Biochemist: The target is a NifU family protein from a Nitrososphaeria archaeon: MNPISLRTGMRLEEAVEKAIEEYNKYRGAVAEAKLLSINGDEVLLEISGTLCHTCGFVDYLEDFVYEMERVTSDYVASLKNYEQVGDNKFTVKYEVKKVKF

The starting nanobody, numbered sequentially along its chain, is: QVQLQESGGGLVQAGGSLRLSCAASGRGFDRYSFGWYRQAPGKEREFVATILQLGKAYYADSVKGRFTISRDNAKNTVYLQMNSLKPEDTAVYYCAAVRIGQLQDRYDESDFSYWGQGTQVTVSS

The two are predicted to dock like this:
Amino acid sequence: MNPISLRTGMRLEEAVEKAIEEYNKYRGAVAEAKLLSINGDEVLLEISGTLCHTCGFVDYLEDFVYEMERVTSDYVASLKNYEQVGDNKFTVKYEVKKVKF
Amino acid sequence: QVQLQESGGGLVQAGGSLRLSCAASGRGFDRYSFGWYRQAPGKEREFVATILQLGKAYYADSVKGRFTISRDNAKNTVYLQMNSLKPEDTAVYYCAAVRIGQLQDRYDESDFSYWGQGTQVTVSS
């Protein structure tokens, strides 16, 4: 069994918050993420912006998974579902599981 | 859609090395996670390694320290470097792919949407 890297030990809430911060740095008005809830393995985000009117909007929803990979070794996120809830707004559900050793 | 083709299999003596390649065709290579699975005759297909979009890799315990998965986004290719090969590594090796948002368990083959046809690796004693 390999030892856990020193980048491990980040709490789920901290990892999610850091991933959201990174998400929002580089996507301008196209997509902005906001935490709605964390409940067990479920992370619910609001993602809003002009992405709602683009053909490639799913890539922006997947980008939270990418940011989670970038900020932590402790968790892996997956995109579970999404719903457009306004002209410029998605509610997006992710499942985030702790990495098994 | 992505299509996968493995290569690099063959016959090698125990203790030897091989490098498998998985060429991916289609669009969006950079939006996929990839895995290697293997199946010995009469056995269930088993997890070998997974590589995520940014290159984080995860391995079955039986191959840790001996096998290395890697990806080259410029060549749309995934590799499995296999060192210190043992007869029990004999199997057909499969490359698999899934979009980065859809991999729920890095070890669960049912999460993978696209599969190659496999390449045979035979390790003689």

Structural biologist: All structures and outcomes here are computational predictions, untested by experiment.

Biochemist: The first step mutates the binder with R31G/G55D. What happens?

Structural biologist: R31, in CDR1, forms salt bridges with target D59, E62 and D63, while G55, in CDR2, grazes target E69. The pair is predicted to be severely damaging, so we keep the starting design. No reliable binding pose emerges. Removing a positive charge from that acidic patch is a plausible cause, though the added aspartate may contribute.

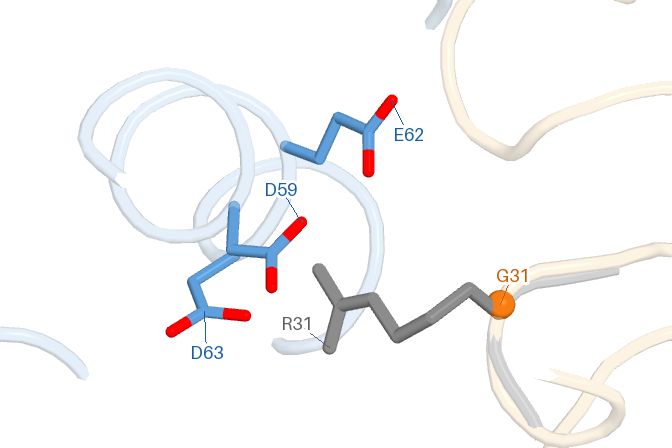
R31G overlaid on the earlier pose, with the old side chain gray, the new one orange, and target D59, E62 and D63 blue. In every panel, a dashed line is a polar contact in that particular model; the discussion ignores those that don't recur across predictions.

Biochemist: What about K56R in CDR2?

Structural biologist: The lysine rests against target E69 and hydrogen bonds to the backbones of E69 and T72. Arginine ranks higher, giving us a new working design. It keeps the E69 contacts, drops the T72 bond and reaches S73. Binder Y58 and Y107 gain hydrogen bonds to the target backbone at S73 and K100, which may outweigh binder I100 leaving target E62.

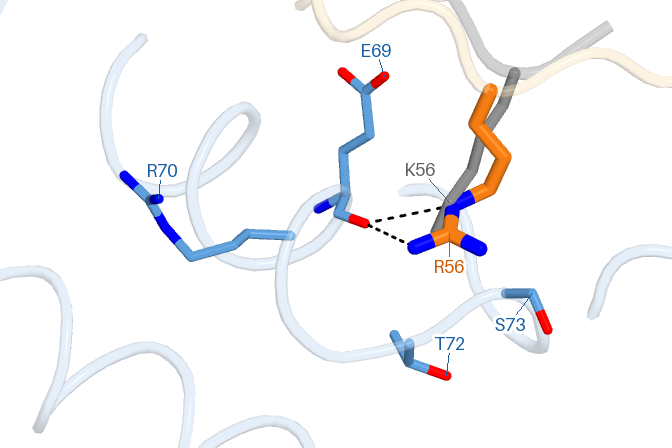
K56R beside target E69, R70, T72 and S73.

Biochemist: And two more arginines in that loop, L52R/L54R?

Structural biologist: Both leucines lie against target E69, and L54 also touches target Y66 and R70. This variant is far inferior by the score and is dropped. It has no dependable pose. Despite the nearby glutamate, this helical surface may prefer compact nonpolar groups to long charged ones.

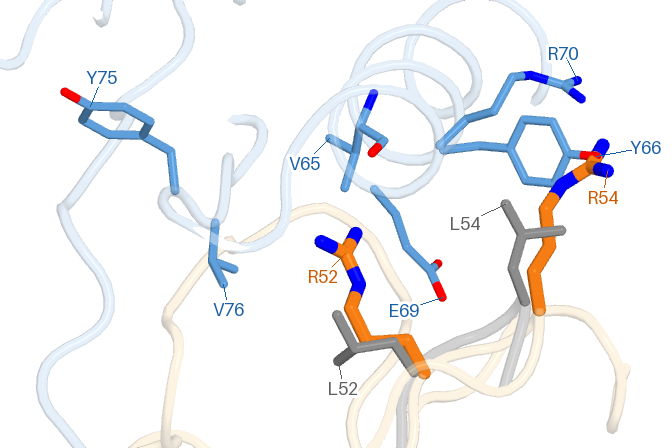
L52R/L54R overlaid on the earlier pose, near target Y66, E69 and R70.

Biochemist: How does R56N fare?

Structural biologist: The arginine touches target E69 and S73. The ranking is essentially unchanged, so the working design keeps arginine. Asparagine makes additional hydrogen bonds to E69, but binder Y58 loses its bond to target S73. Gains and losses may cancel, and a positive charge seems unnecessary here.

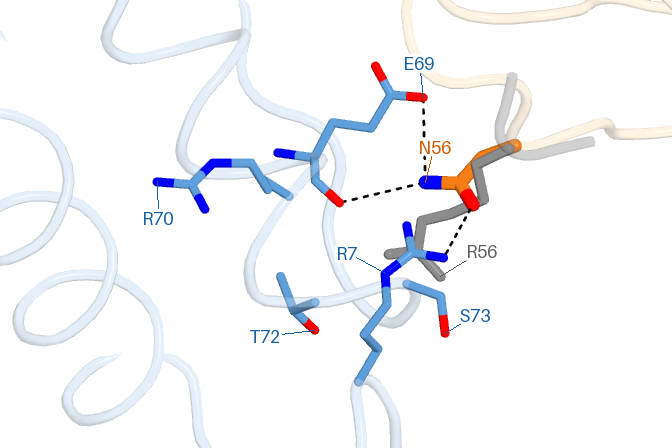
R56N with target E69, R70, T72 and S73.

Biochemist: What does Q53Y/Y58I do?

Structural biologist: Q53 contacts target Y66 and bonds through its backbone to E69. Y58 bonds to target S73 and lies against V99 and F101. The variant ranks lower and is set aside. The new tyrosine keeps Y66 but loses the E69 bond, and isoleucine makes no lasting contact. Either loss could be responsible.

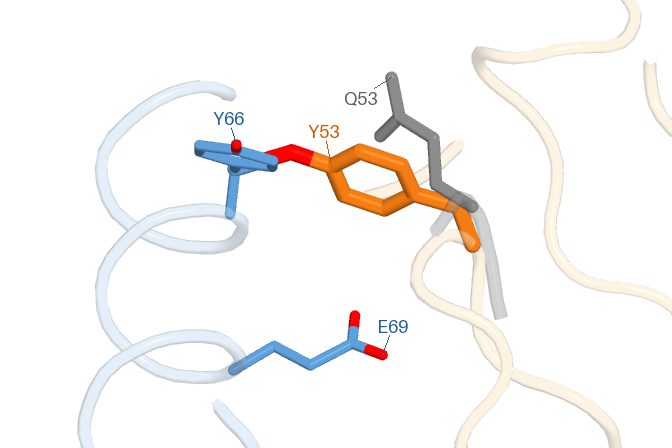
Q53Y next to target Y66 and E69.

Biochemist: Back in CDR1, what about R31H alone?

Structural biologist: The arginine pairs with target D59, E62 and D63, and also bonds to the D59 backbone. Histidine is computed to be highly unfavorable, so arginine stays. The binder cannot be placed with confidence. Shorter and mostly neutral, histidine probably cannot serve this acidic cluster, and the same would apply to glycine.

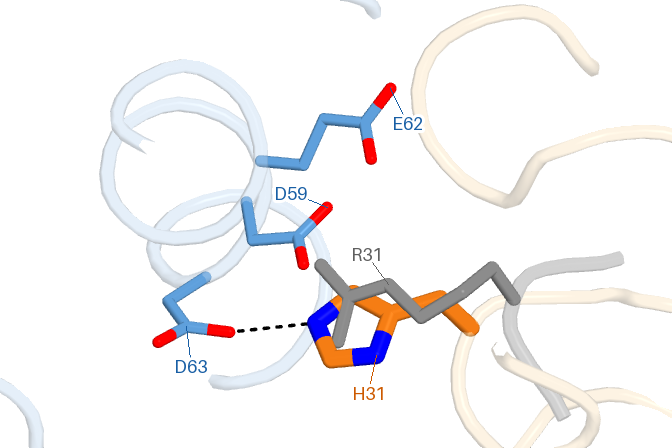
R31H with target D59, E62 and D63.

Biochemist: Next comes L52K/R56L.

Structural biologist: Both original residues touch target E69, and the arginine also reaches S73. This pair ranks far lower and is discarded. Again, no trustworthy pose appears. Both variants with a positive charge at binder position 52 fare badly, but neither separates that mutation from its partner.

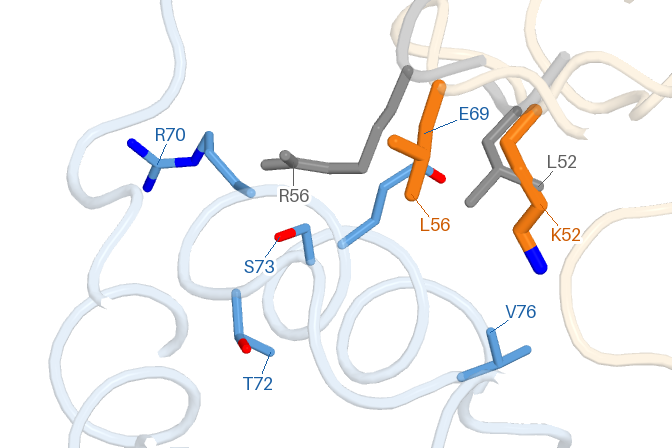
L52K/R56L near target E69, S73 and V76.

Biochemist: Moving to CDR3, how does I100M compare?

Structural biologist: In the working design, the isoleucine sits against target V65. Methionine is superior by the score and is carried forward. It lies against target E62 instead, where its flexible, unbranched chain may fit better along the glutamate's nonpolar stem.

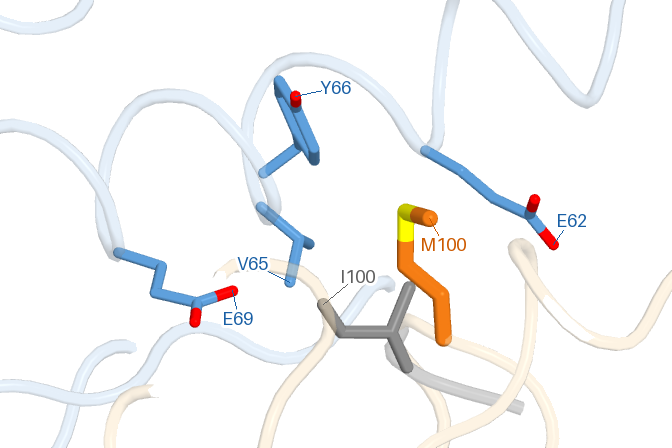
I100M among target E62, V65, Y66 and E69.

Biochemist: And L54N?

Structural biologist: That leucine spans target Y66, E69 and R70. Asparagine is predicted to be damaging, so leucine remains. Of those contacts only Y66 survives, the binder shifts, and its L52, Q53 and G55 lose contacts with target E69. New CDR3 hydrogen bonds apparently fail to compensate, suggesting that leucine's nonpolar bulk seats CDR2.

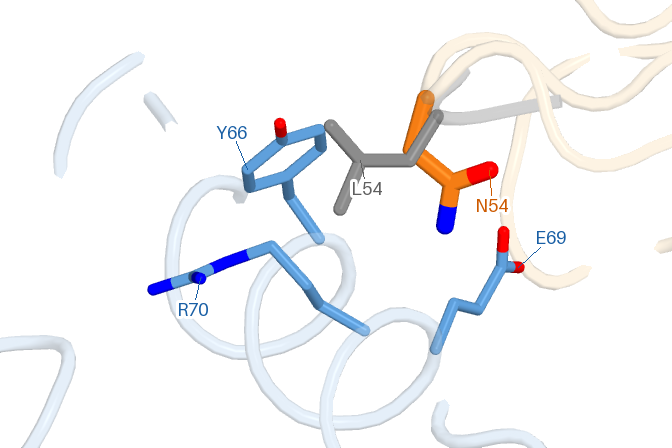
L54N beside target Y66, E69 and R70.

Biochemist: What follows from R99S?

Structural biologist: R99 forms salt bridges with target D59 and E62. Serine ranks much lower and is not kept. It has no stable contact, and the backbone bond between binder G101 and target L79 disappears too. The acidic patch seems to want this second arginine, which may also position CDR3.

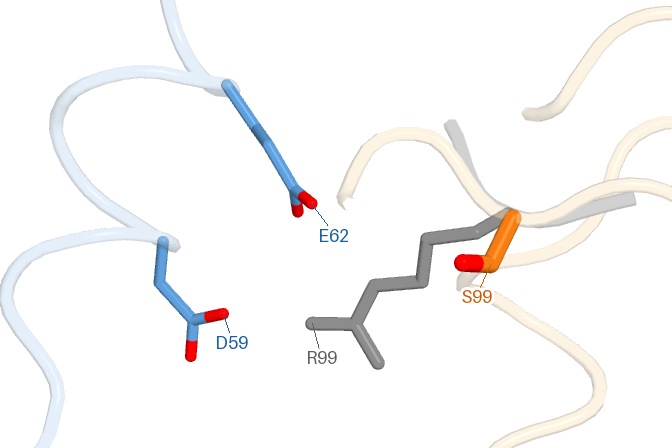
R99S with target D59 and E62.

Biochemist: How about G101H/D105N?

Structural biologist: G101 makes that backbone bond to target L79, and D105 pairs with target K100. Together the mutations are computed to be strongly unfavorable, and both are dropped. Histidine keeps the L79 bond and adds one to target E62, but asparagine loses the salt bridge, and CDR2 loses backbone bonds to target E69. Lost charge pairing or added bulk could be the cause.

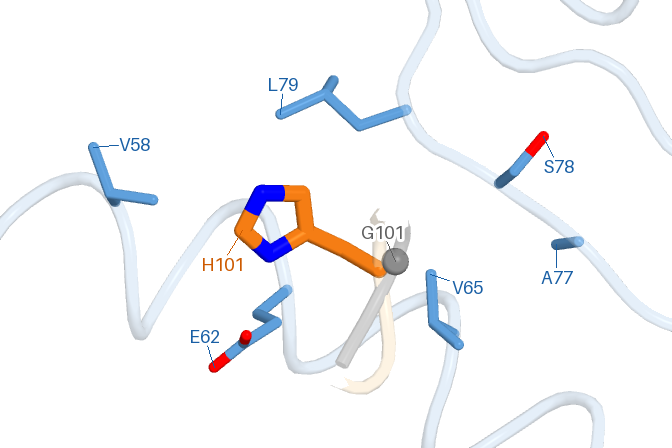
G101H near target E62, V65 and L79.

Biochemist: What happens with M100P?

Structural biologist: Methionine leans on target E62. Proline is far inferior by the score, so methionine stays. The E62 contact persists, but binder G101 loses its bond to target L79, and binder R106 leaves target V99. Proline's ring probably restricts the loop's backbone to a less suitable shape.

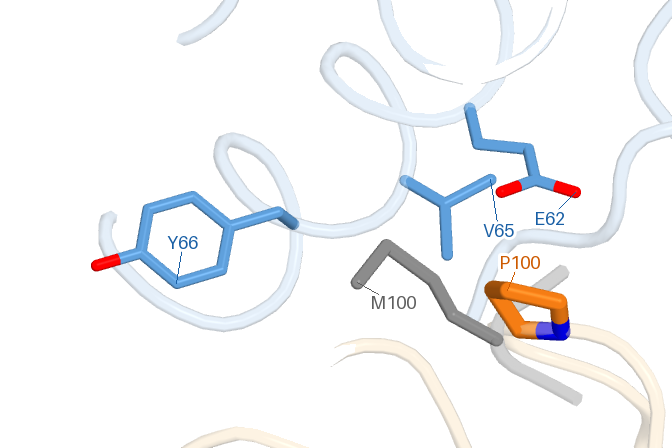
M100P beside target E62, V65 and Y66.

Biochemist: And G101I/R106Y?

Structural biologist: The glycine bonds to target L79, while the arginine lies across target V76, V99 and F101. The combination is predicted to be very damaging and is rejected. No credible pose remains to explain why. Both replacements of G101 add bulk, but each comes with another mutation, so a need for glycine is only a suspicion.

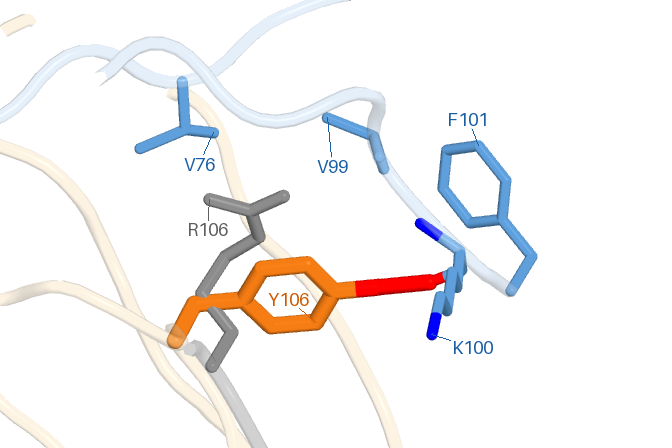
R106Y with target V76, V99, K100 and F101.

Biochemist: This step revisits asparagine, as R56N/Q104E. How does it rank?

Structural biologist: R56 now contacts target E69, T72 and S73, whereas Q104 only brushes target S78, K80, E95 and K97. The pair ranks higher and joins the working design. Asparagine keeps hydrogen bonds to E69, and glutamate forms a salt bridge with K80. Since R56N alone made little difference earlier, that bridge is the likelier source of the gain.

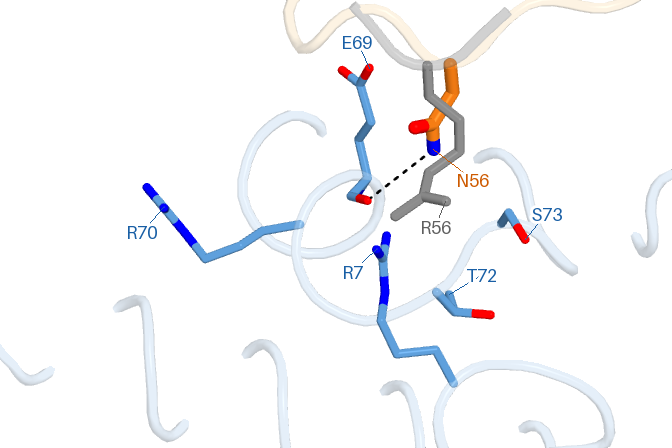
R56N near target R7, E69, T72 and S73.

Biochemist: What about M100N?

Structural biologist: Methionine now rests on both target E62 and Y66. Asparagine is computed to be markedly unfavorable and is left out. It only skims target E62, V65 and Y66, so it is probably too short and polar to fill this space.

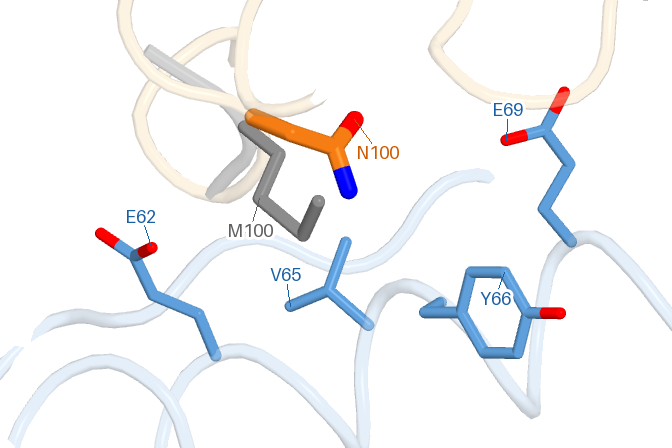
M100N among target E62, V65, Y66 and E69.

Biochemist: And Q53V/R106V?

Structural biologist: Q53 touches target Y66 and bonds through its backbone to E69, while R106 has no persistent contact in the current working design. The pair is predicted to be highly advantageous and is kept. V53 preserves both contacts, and V106 lightly touches target V76 and V99. Binder F47, in the framework, gains contact with target F101, as does binder Y107 with target V99. Smaller side chains may let the surfaces settle together, but neither mutation can be credited alone.

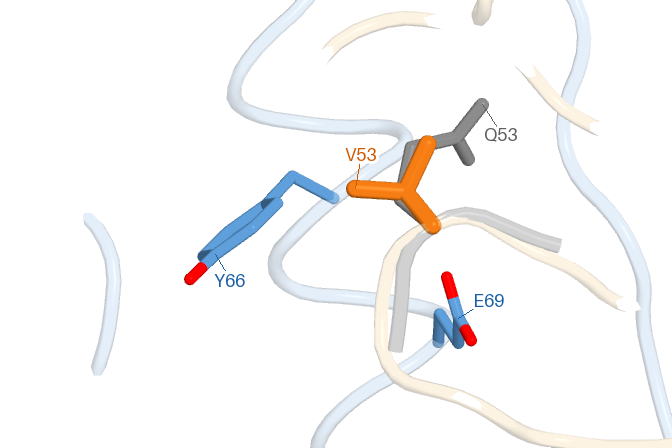
Q53V next to target Y66 and E69.

Biochemist: Which design is best overall?

Structural biologist: The one carrying Q53V/K56N/I100M/Q104E/R106V, which ranks far higher than the start: QVQLQESGGGLVQAGGSLRLSCAASGRGFDRYSFGWYRQAPGKEREFVATILVLGNAYYADSVKGRFTISRDNAKNTVYLQMNSLKPEDTAVYYCAAVRMGQLEDVYDESDFSYWGQGTQVTVSS

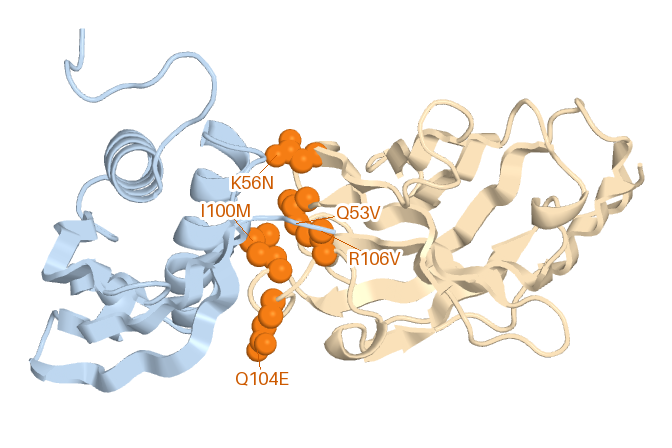
The final complex, with the target pale blue, the binder pale orange and side chains that differ from the start as orange spheres.

Biochemist: So what does this target want from a binder?

Structural biologist: The predictions favor arginines at binder positions 31 and 99, facing the target's acidic patch of D59, E62 and D63. Around target Y66 and E69, they favor nonpolar L52, V53, L54 and M100 on the binder, supported by CDR2 backbone hydrogen bonds and asparagine or arginine at 56. Binder G101 bonds to the backbone of target L79, glutamate at 104 appears to suit target K80, and the binder's aromatic F47, Y58 and Y107 cover the target's V99 to F101.

They disfavor histidine at 31, serine at 99, asparagine at 54 or 100, and proline at 100. Positive charge at 52, bulk at 101 and loss of tyrosine at 58 also look risky, though that evidence comes only from paired mutations.